The target was a bacterial DUF4180 domain-containing protein, with the sequence: MQVQVIGDHRVLVLPRTGPSLGASEANDLVGDAWGYDASVVAVPVERLDPAFFQLSSGVAGEITQKLVNYRLHLAVVGDVSEHVAASDALRAFVVESNRGRHVWFVADDDELTERLAG

The starting binder was an antibody Fv, with the sequence: VH: EVQLVESGGGLVKPGGSLRLSCAASGFKFSSSIMHWVRQTPEKRLEWVATIGRTGVKSYFPDSVKGRFTISRDNAKNSLYLQMNSLRAEDTAVYYCARIYLFSQSLSDDDDDVWGQGTTVTVSS VL: DIVMTQTPLSLSVTPGQPASISCKSSQRDDDLFDDNELNWYLQKPGQSPQLLIYYASKRASGVPDRFSGSGSGTDFTLKISRVEAEDVGVYYCMQTYQLPFTFGGGTKVEIK

Folding the sequences together gives this model.
């Protein structure tokens, strides 16, 4: 299922298997989201290019900015604990992102539902 | 033959309202992201609104946000623009359009489709 | 909003001669994006706009190869290698980097 309705949001849910998603795939995410009338793009952690979690690569920034430019939200779904443990910068980024409205890091589908339904 | 035909334009006083319609034929309207674009008397083109396939998601520039609404009826292959609180600067030819975007994973066609336009004049 | 500036405002071209139109965006340094989110349109007299070039350099279906687009970042160019009578009209660029999409002010092309 590619689109789920959670509260007032239409969520484009990407499958856990598929091509690696980096900065060059951001346009496709935007097109898919608008094509499915989604406001949130939910990306499993295992779909992201590992460079996403290395902030100096710019990948997280590029994907996030492109989605924001097109009035979309990004939800990263899955366990990021090993990435966060390896990088104080990423840990701070995750904390600040979760306080905001553009990018959210959630551990699983239940947490995503909890965030979007309330 | 692929066509978009706008209607509903006319003369209206400032503060008034108009509803524009756009009839689509010759393509999968229900599979297309649709737009309204206007052309001022000075020949400037201004993007006005975007609506997703089901009509749930839409976006407007600040110049019309809160005054205009966009809607669609996929069963009738029709797109609508409701314009309220009209101002002199809203005077333009209004086009409905399927504008090429990077929605290639969902789109059947790369070509733009534009209607002939319908004229809205906002004047005392 | 991103402002798109086109130059020149008008061109008067002898048939068979080249023409070149420039489009510059107010977003001058977009280092985070490796794409060319810029379309070119032609509006012939009495007609609606029609797509010529998308993604800065790709010709739309049915567009003659005398039309070519180039550029990246903030500086884009449309070239017509040999202007024909049917090329008369107003040319517009439009950015698709972000909502709201914005157009250049137009370049009127006429035949001498």
């Amino acid at each position: 299922m590619q689109v789920q309705v959670i509260g007032d949001h239409r969520v484009l849910v990407l499958p856990r298997t598929g091509p690696s998603l980096g900065a060059s795939e951001a346009n496709d995410l935007v097109g898919d989201a608008w094509g499915y009338d989604a406001s949130v793009v939910a990306v499993p952690v295992e779909r992201l290019d590992p460079a996403f979690f290395q902030l100096s690569s710019g990948v997280a920034g590029e994907i996030t900015q492109k989605l924001v430019n097109y009035r979309l939200h990004l939800a990263v779904v899955g366990d990021v604990s090993e990435h966060v443990a390896a990088s104080d910068a990423l840990r701070a980024f995750v904390v600040e992102s979760n306080r905001g409205r553009h990018v959210w890091f959630v551990a699983d589908d239940d947490e995503l539902t909890e965030r979007l339904a309330g | 033959e692929v066509q978009l035909v706008e209607s509903g334009g006319g003369l209206v006083k400032p503060g008034g309202s108009l509803r524009l319609s756009c009839a689509a034929s010759g393509f999968k309207f229900s599979s297309s992201i649709m737009h309204w674009v206007r052309q001022t008397p000075e020949k400037r083109l201004e993007w006005v609104a975007t609506i997703g396939r089901t009509g749930v998601k839409s976006y407007f520039p600040d110049s019309v946000k809160g005054r205009f609404t966009i809607s669609r009826d996929n069963a009738k292959n029709s797109l609508y623009l409701q314009m309220n609180s009209l101002r002199a600067e809203d005077t333009a030819v209004y086009y409905c359009a399927r504008i090429y975007l990077f929605s290639q994973s969902l789109s059947d066609d790369d070509d733009d489709v534009w209607g002939q336009g319908t004229t809205v004049t906002v004047s005392s | 909003d991103i402002v798109m500036t086109q130059t020149p405002l008008s061109l008067s071209v002898t048939p068979g001669q080249p023409a070149s139109i420039s489009c510059k965006s107010s977003q001058r340094d977009d280092d985070l994006f490796d794409d060319n989110e810029l379309n070119w349109y032609l509006q012939k007299p009495g007609q609606s706009p029609q797509l010529l070039i998308y993604y800065a350099s790709k010709r739309a279906s049915g567009v003659p190869d005398r039309f070519s687009g180039s550029g990246s970042g903030t500086d884009f160019t449309l070239k017509i290698s040999r202007v024909e009578a049917e090329d008369v009209g107003v040319y517009y660029c439009m950015q698709t980097y972000q909502l709201p999409f914005t157009f250049g002010g137009g370049t009127k092309v006429e035949i001498k």

All complexes were modelled, so both the contacts and the binding outcomes were predictions rather than measurements. Antibody residues carry the prefix H: (heavy) or L: (light) and are numbered sequentially along each chain; target residues have no prefix.

The site comprised two helical stretches, one bearing N27, V30 and W34 and the other Q65, K66, N69 and Y70, together with the loop residues D37 and R71. In the starting complex, CDR-H2 lay against W34 and D37, CDR-L3 ran along N69 to R71, and CDR-H3 placed H:F102 on V30 and Y70. CDR-L1 reached N27, Q65 and K66. Each variant was compared with its parent sequence, the best design up to that point.

The model estimated that H:L106I did not appreciably change binding. In CDR-H3, the leucine only grazed G31 and D32, and its branched isomer made no stable contact, so little seemed to be at stake. Leucine was retained.

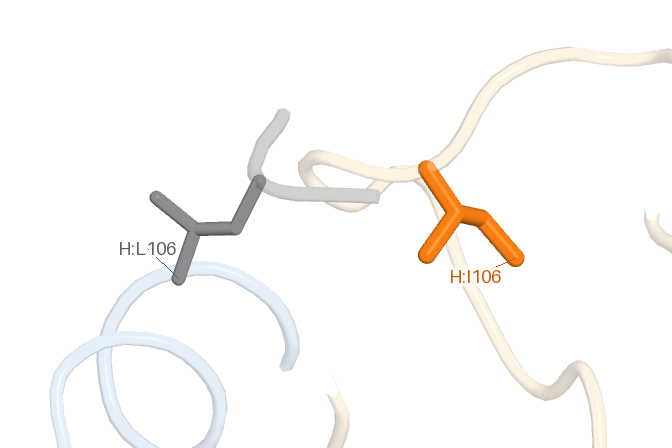
H:L106I is shown with the old side chain in gray and the new in orange; target residues, blue in other close-ups, are too distant to be drawn. Each close-up shows one of several predicted models, with close polar atoms joined by dashes; the discussion ignores those that don't recur across predictions.

H:V56I gave a binder predicted to be about as tight as the parent sequence. Both residues rested against R10 and D37 from CDR-H2 and hydrogen-bonded to D37 through the backbone. The extra carbon found no new partner, and the mutation was not adopted here.

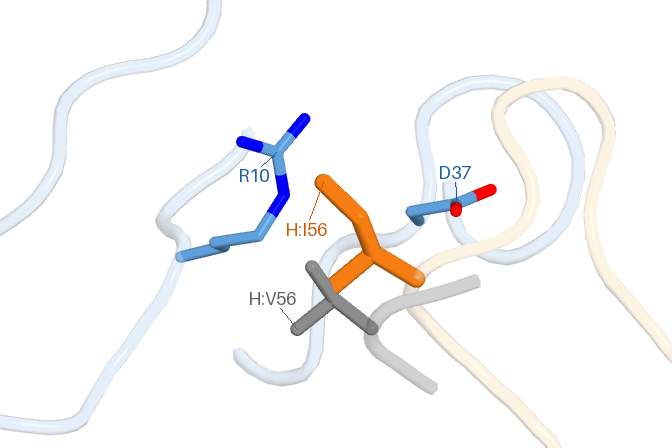
H:V56I is shown beside target residues R10 and D37.

The H:T54K substitution enhanced predicted affinity and was carried forward. This CDR-H2 position lost the threonine's side-chain hydrogen bond to D37 but kept its packing and backbone hydrogen bond there. A positive charge near the aspartate may have been favorable, although no salt bridge appeared and the contacts alone did not explain the gain.

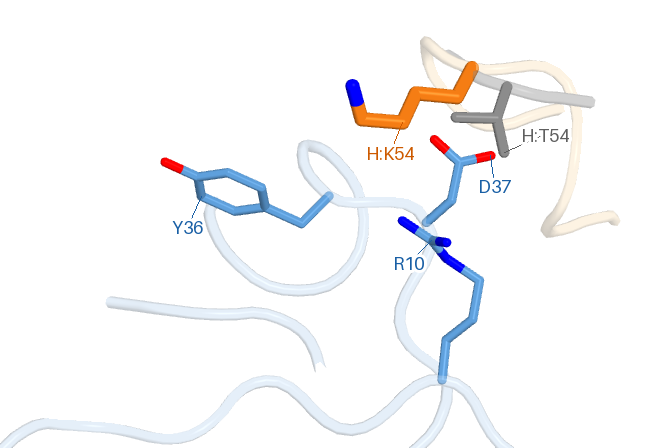
H:T54K is shown with target residues R10, Y36 and D37.

The affinity of the variant combining H:Y59N, L:L32W and L:F33L was estimated to be far lower than that of the parent sequence. In CDR-H2, H:Y59 had packed against R71 and hydrogen-bonded to it, whereas the shorter asparagine lay against W34. In CDR-L1, L:W32 reached V68, R71 and the target histidine H102, where leucine had made no lasting contact. L:L33 lost the phenylalanine's contact with E62 and only brushed the target. The binder also shifted, and H:K57 parted from A38. Either the lost tyrosine or the bulky tryptophan could have unsettled the region around R71, but the effects could not be separated. None of the mutations was kept.

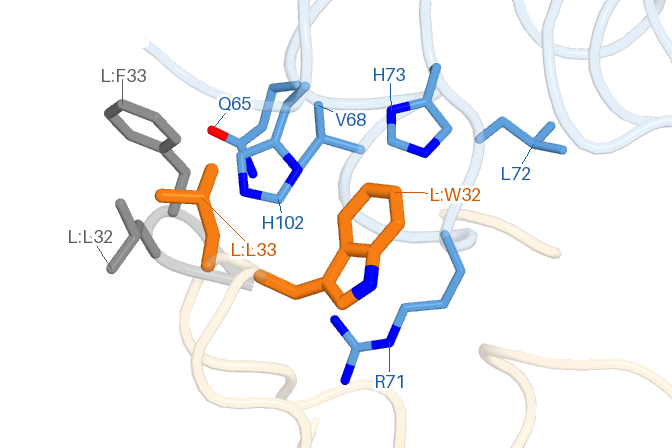
L:L32W and L:F33L are shown with target residues including Q65, V68, R71 and H102, with the old binder superposed on the new pose.

Predicted binding placed H:S103D roughly level with the parent sequence. The CDR-H3 serine had rested against N27, while the aspartate had no consistent partner. That contact therefore appeared dispensable, though serine remained in place.

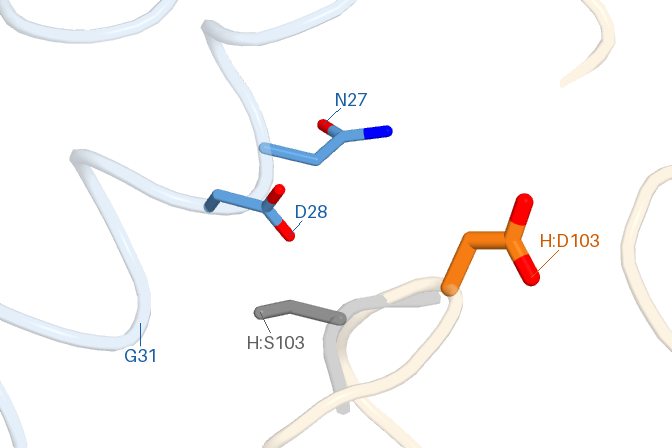
H:S103D is shown near target residues N27, D28 and G31.

With the parent sequence as the baseline, H:R53A, H:V56I and L:D31N together raised computed affinity. In CDR-H2, H:A53 preserved the arginine's contact with G35 and its backbone hydrogen bond to D37, and added a main-chain hydrogen bond to the backbone of W34. Neighboring H:K54 gained contact with Y36. H:I56 matched the valine's contacts, and in CDR-L1, L:N31 lost a marginal contact with Q65. Removing the long arginine may have let CDR-H2 settle more closely against the helix end, although that mutation was not tested alone. All three were carried forward.

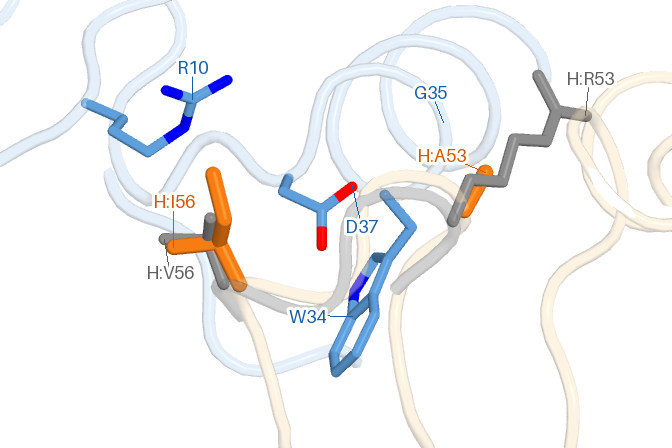
H:R53A and H:V56I are shown with target residues R10, W34, G35 and D37.

The model estimated that combining H:D110N, L:E37Y and L:Y97D greatly diminished binding. The CDR-H3 position made no stable contact in either form. In CDR-L1, L:E37Y exchanged a salt bridge to K66 for packing against K66 and N27 and a hydrogen bond to N27. In CDR-L3, L:Y97D formed its own salt bridge to K66 but gave up its packing and backbone hydrogen bond with N69. Contacts around W34 also rearranged: H:Y59 and L:F101 engaged it, while H:A53 and H:K57 lost their hold on it, and H:K54 left Y36. The new interactions apparently did not make up for those lost, and the variant was set aside.

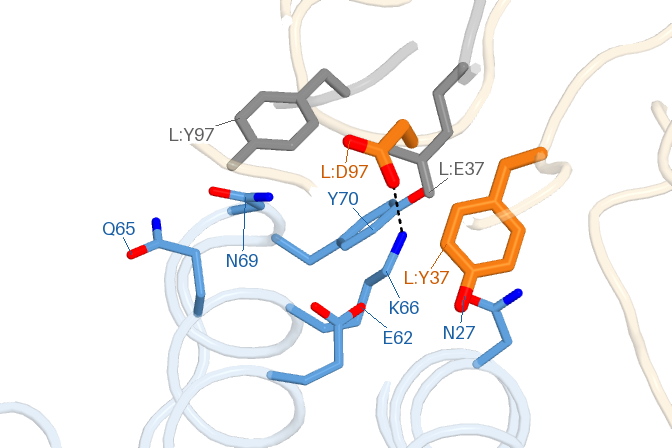
L:E37Y and L:Y97D are shown with target residues including N27, K66, N69 and Y70.

H:I51T, L:L99K and L:F101L together gave a binder predicted to be far looser than the parent sequence, which was retained. The variant could not be placed reliably on the target, so its contacts were unknown. Beforehand, H:I51 in CDR-H2 had only skimmed W34. In CDR-L3, however, L:L99 had nestled among W34, Y70 and R71 while its backbone bonded to N69 and R71, and L:F101 had leaned on Y70. Putting a charge into this largely aromatic patch while removing an adjacent ring was a plausible cause, though no single mutation could be blamed.

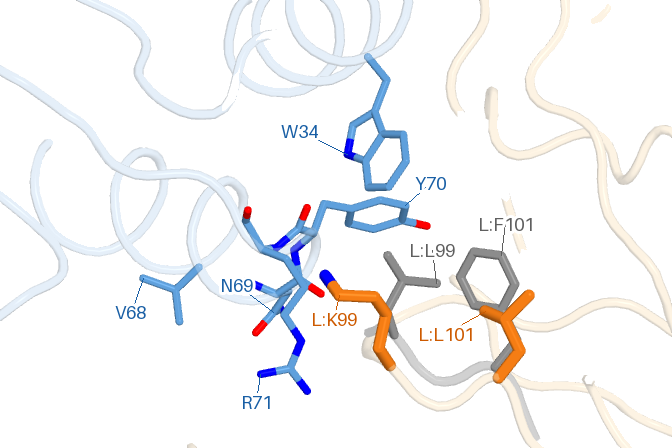
L:L99K and L:F101L are superposed on the earlier pose, with target residues W34, V68, N69, Y70 and R71.

The L:D29L substitution enhanced modelled affinity and entered the parent sequence. Neither residue contacted the target steadily, but other parts of CDR-L1 gained interactions. L:L32 now lay against G58 and made a backbone hydrogen bond to E62, and L:F33 met A23. The benefit thus seemed indirect, perhaps because removing one charge from an aspartate-rich loop let it adopt a better-fitting shape.

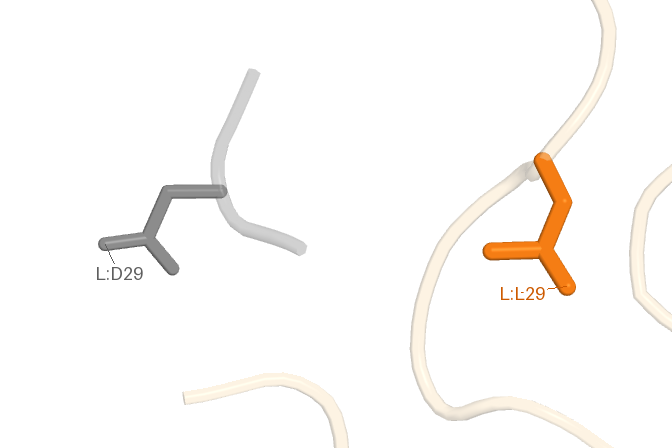
L:D29L is shown with the old binder superposed on the new pose and no target residue near enough to be drawn.

The affinity of the single L:Y97D variant was estimated to be far lower than that of the parent sequence. The tyrosine had packed against N69 and bonded to it through the backbone, whereas aspartate yielded no reliable complex. A small, charged side chain probably could not replace the ring's broad surface or its support of CDR-L3. This mutation might therefore have sufficed for the loss seen when it accompanied H:D110N and L:E37Y, though those two were not thereby shown to be harmless. Tyrosine was kept.

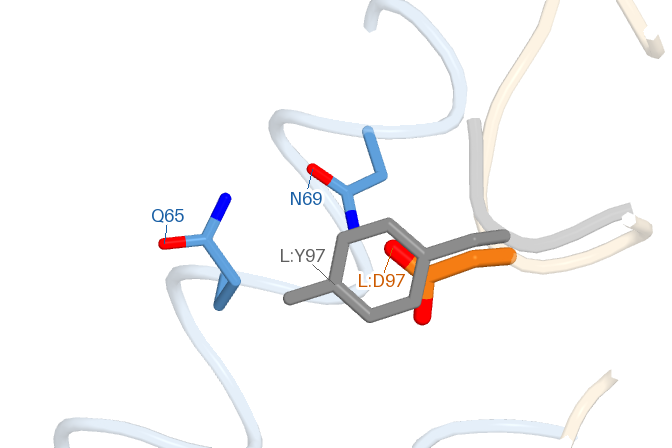
L:Y97D is superposed on the earlier pose, beside target residues Q65 and N69.

Predicted binding placed H:Q104K about level with the parent sequence. The CDR-H3 glutamine had no persistent contact, and lysine merely grazed S24. The added charge formed no salt bridge, and the mutation was not adopted.

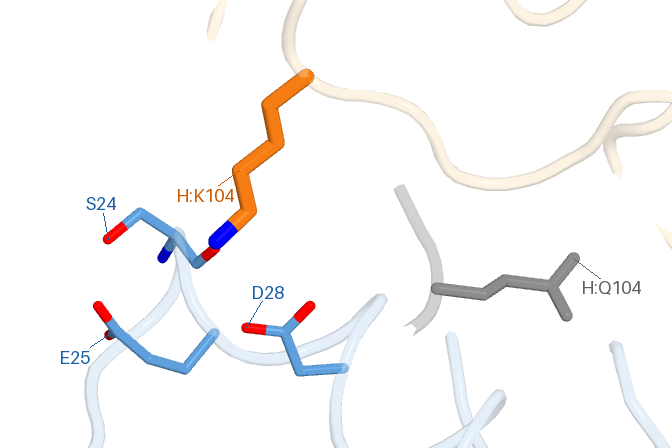
H:Q104K is shown with target residues S24, E25 and D28, with the old binder superposed on the new pose.

Relative to the parent sequence, L:F33D kept computed affinity near baseline. The CDR-L1 phenylalanine had covered A23 and S24. Aspartate stayed against S24 and added a hydrogen bond to it, while L:L32 took up contact with A23. These gains may have offset the loss of the ring, in contrast to the aromatic-to-aspartate change at L:Y97. The parent sequence was unchanged.

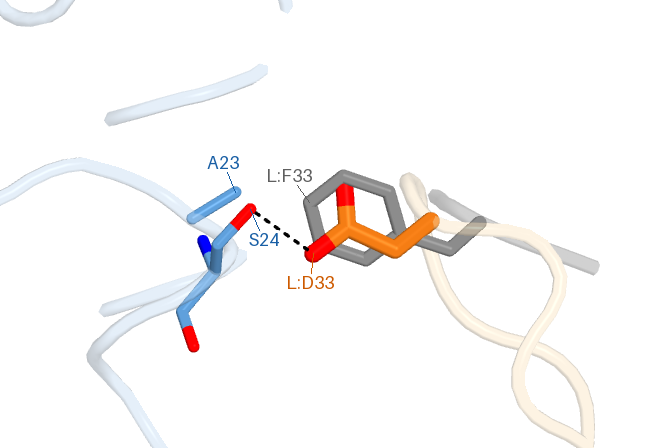
L:F33D is shown with target residues A23 and S24.

The model estimated that H:K57Y sharply diminished binding. This CDR-H2 lysine had spanned both halves of the site, lying along W34, D37 and A38, bonding to D37 through its backbone and donating a side-chain hydrogen bond to the backbone of R71. With tyrosine, no dependable binding arrangement emerged. A rigid ring presumably could not follow the path of the slender, flexible lysine, which was retained.

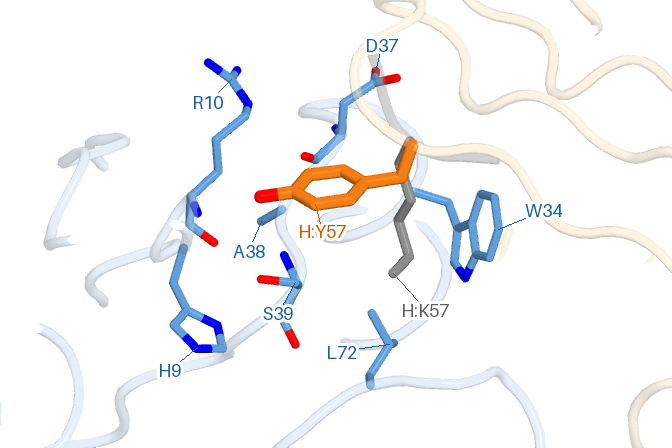
H:K57Y is superposed on the earlier pose, with target residues including R10, W34, D37 and A38.

The reversion L:N31D gave a binder expected to be about as tight as the parent sequence. Asparagine had only brushed E62, while aspartate packed against K66 and formed a salt bridge with it, but also approached the like charge of E62. Attraction and repulsion may have cancelled, and asparagine was kept. Since H:V56I alone had also been neutral, this pointed indirectly to H:R53A as the main source of their joint gain.

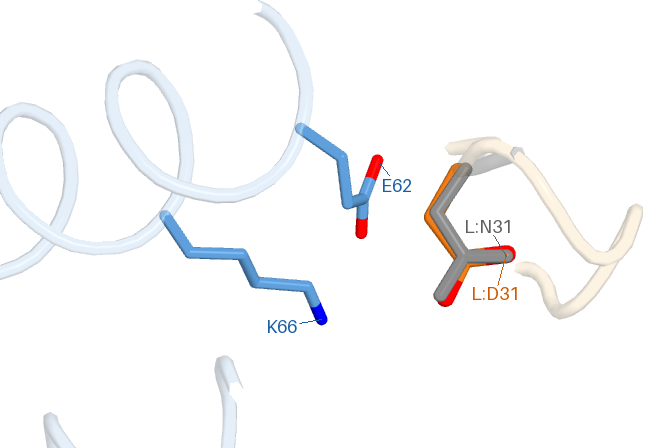
L:N31D is shown with target residues E62 and K66.

The best design carried H:R53A, H:T54K, H:V56I, L:D29L and L:D31N and was predicted to bind far better than the starting antibody. Its sequence was: VH: EVQLVESGGGLVKPGGSLRLSCAASGFKFSSSIMHWVRQTPEKRLEWVATIGAKGIKSYFPDSVKGRFTISRDNAKNSLYLQMNSLRAEDTAVYYCARIYLFSQSLSDDDDDVWGQGTTVTVSS VL: DIVMTQTPLSLSVTPGQPASISCKSSQRLDNLFDDNELNWYLQKPGQSPQLLIYYASKRASGVPDRFSGSGSGTDFTLKISRVEAEDVGVYYCMQTYQLPFTFGGGTKVEIK

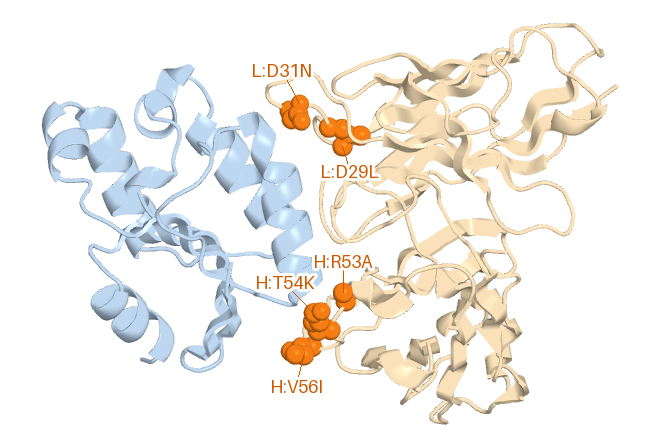
The final complex is shown with the target in pale blue, the binder in pale orange and the side chains that differ from the start as orange spheres.

Overall, the predictions favored a binder that held W34 to D37 with CDR-H2 and N69 to R71 with CDR-L3, combining backbone hydrogen bonds with close packing. In CDR-H2, this meant lysine at H:54 and H:57, either valine or isoleucine at H:56, and probably a small residue at H:53. In CDR-L3, it meant tyrosine at L:97 against N69. The hydrophobic L:L99 and L:F101 around Y70, H:Y59 against R71 and the acidic L:E37 opposite K66 also seemed worth preserving, although each was changed only in combination. H:I33, H:T50 and H:F102 supplied further packing but were untested.

At the margins, the predictions tolerated the mutations tried at H:103, H:104, H:106 and L:31, as well as aspartate at L:33, and they preferred leucine to aspartate at L:29 despite its lack of direct contact. They argued against tyrosine in place of H:K57 and against charged replacements for the packing residues of CDR-L3, most clearly aspartate at L:97.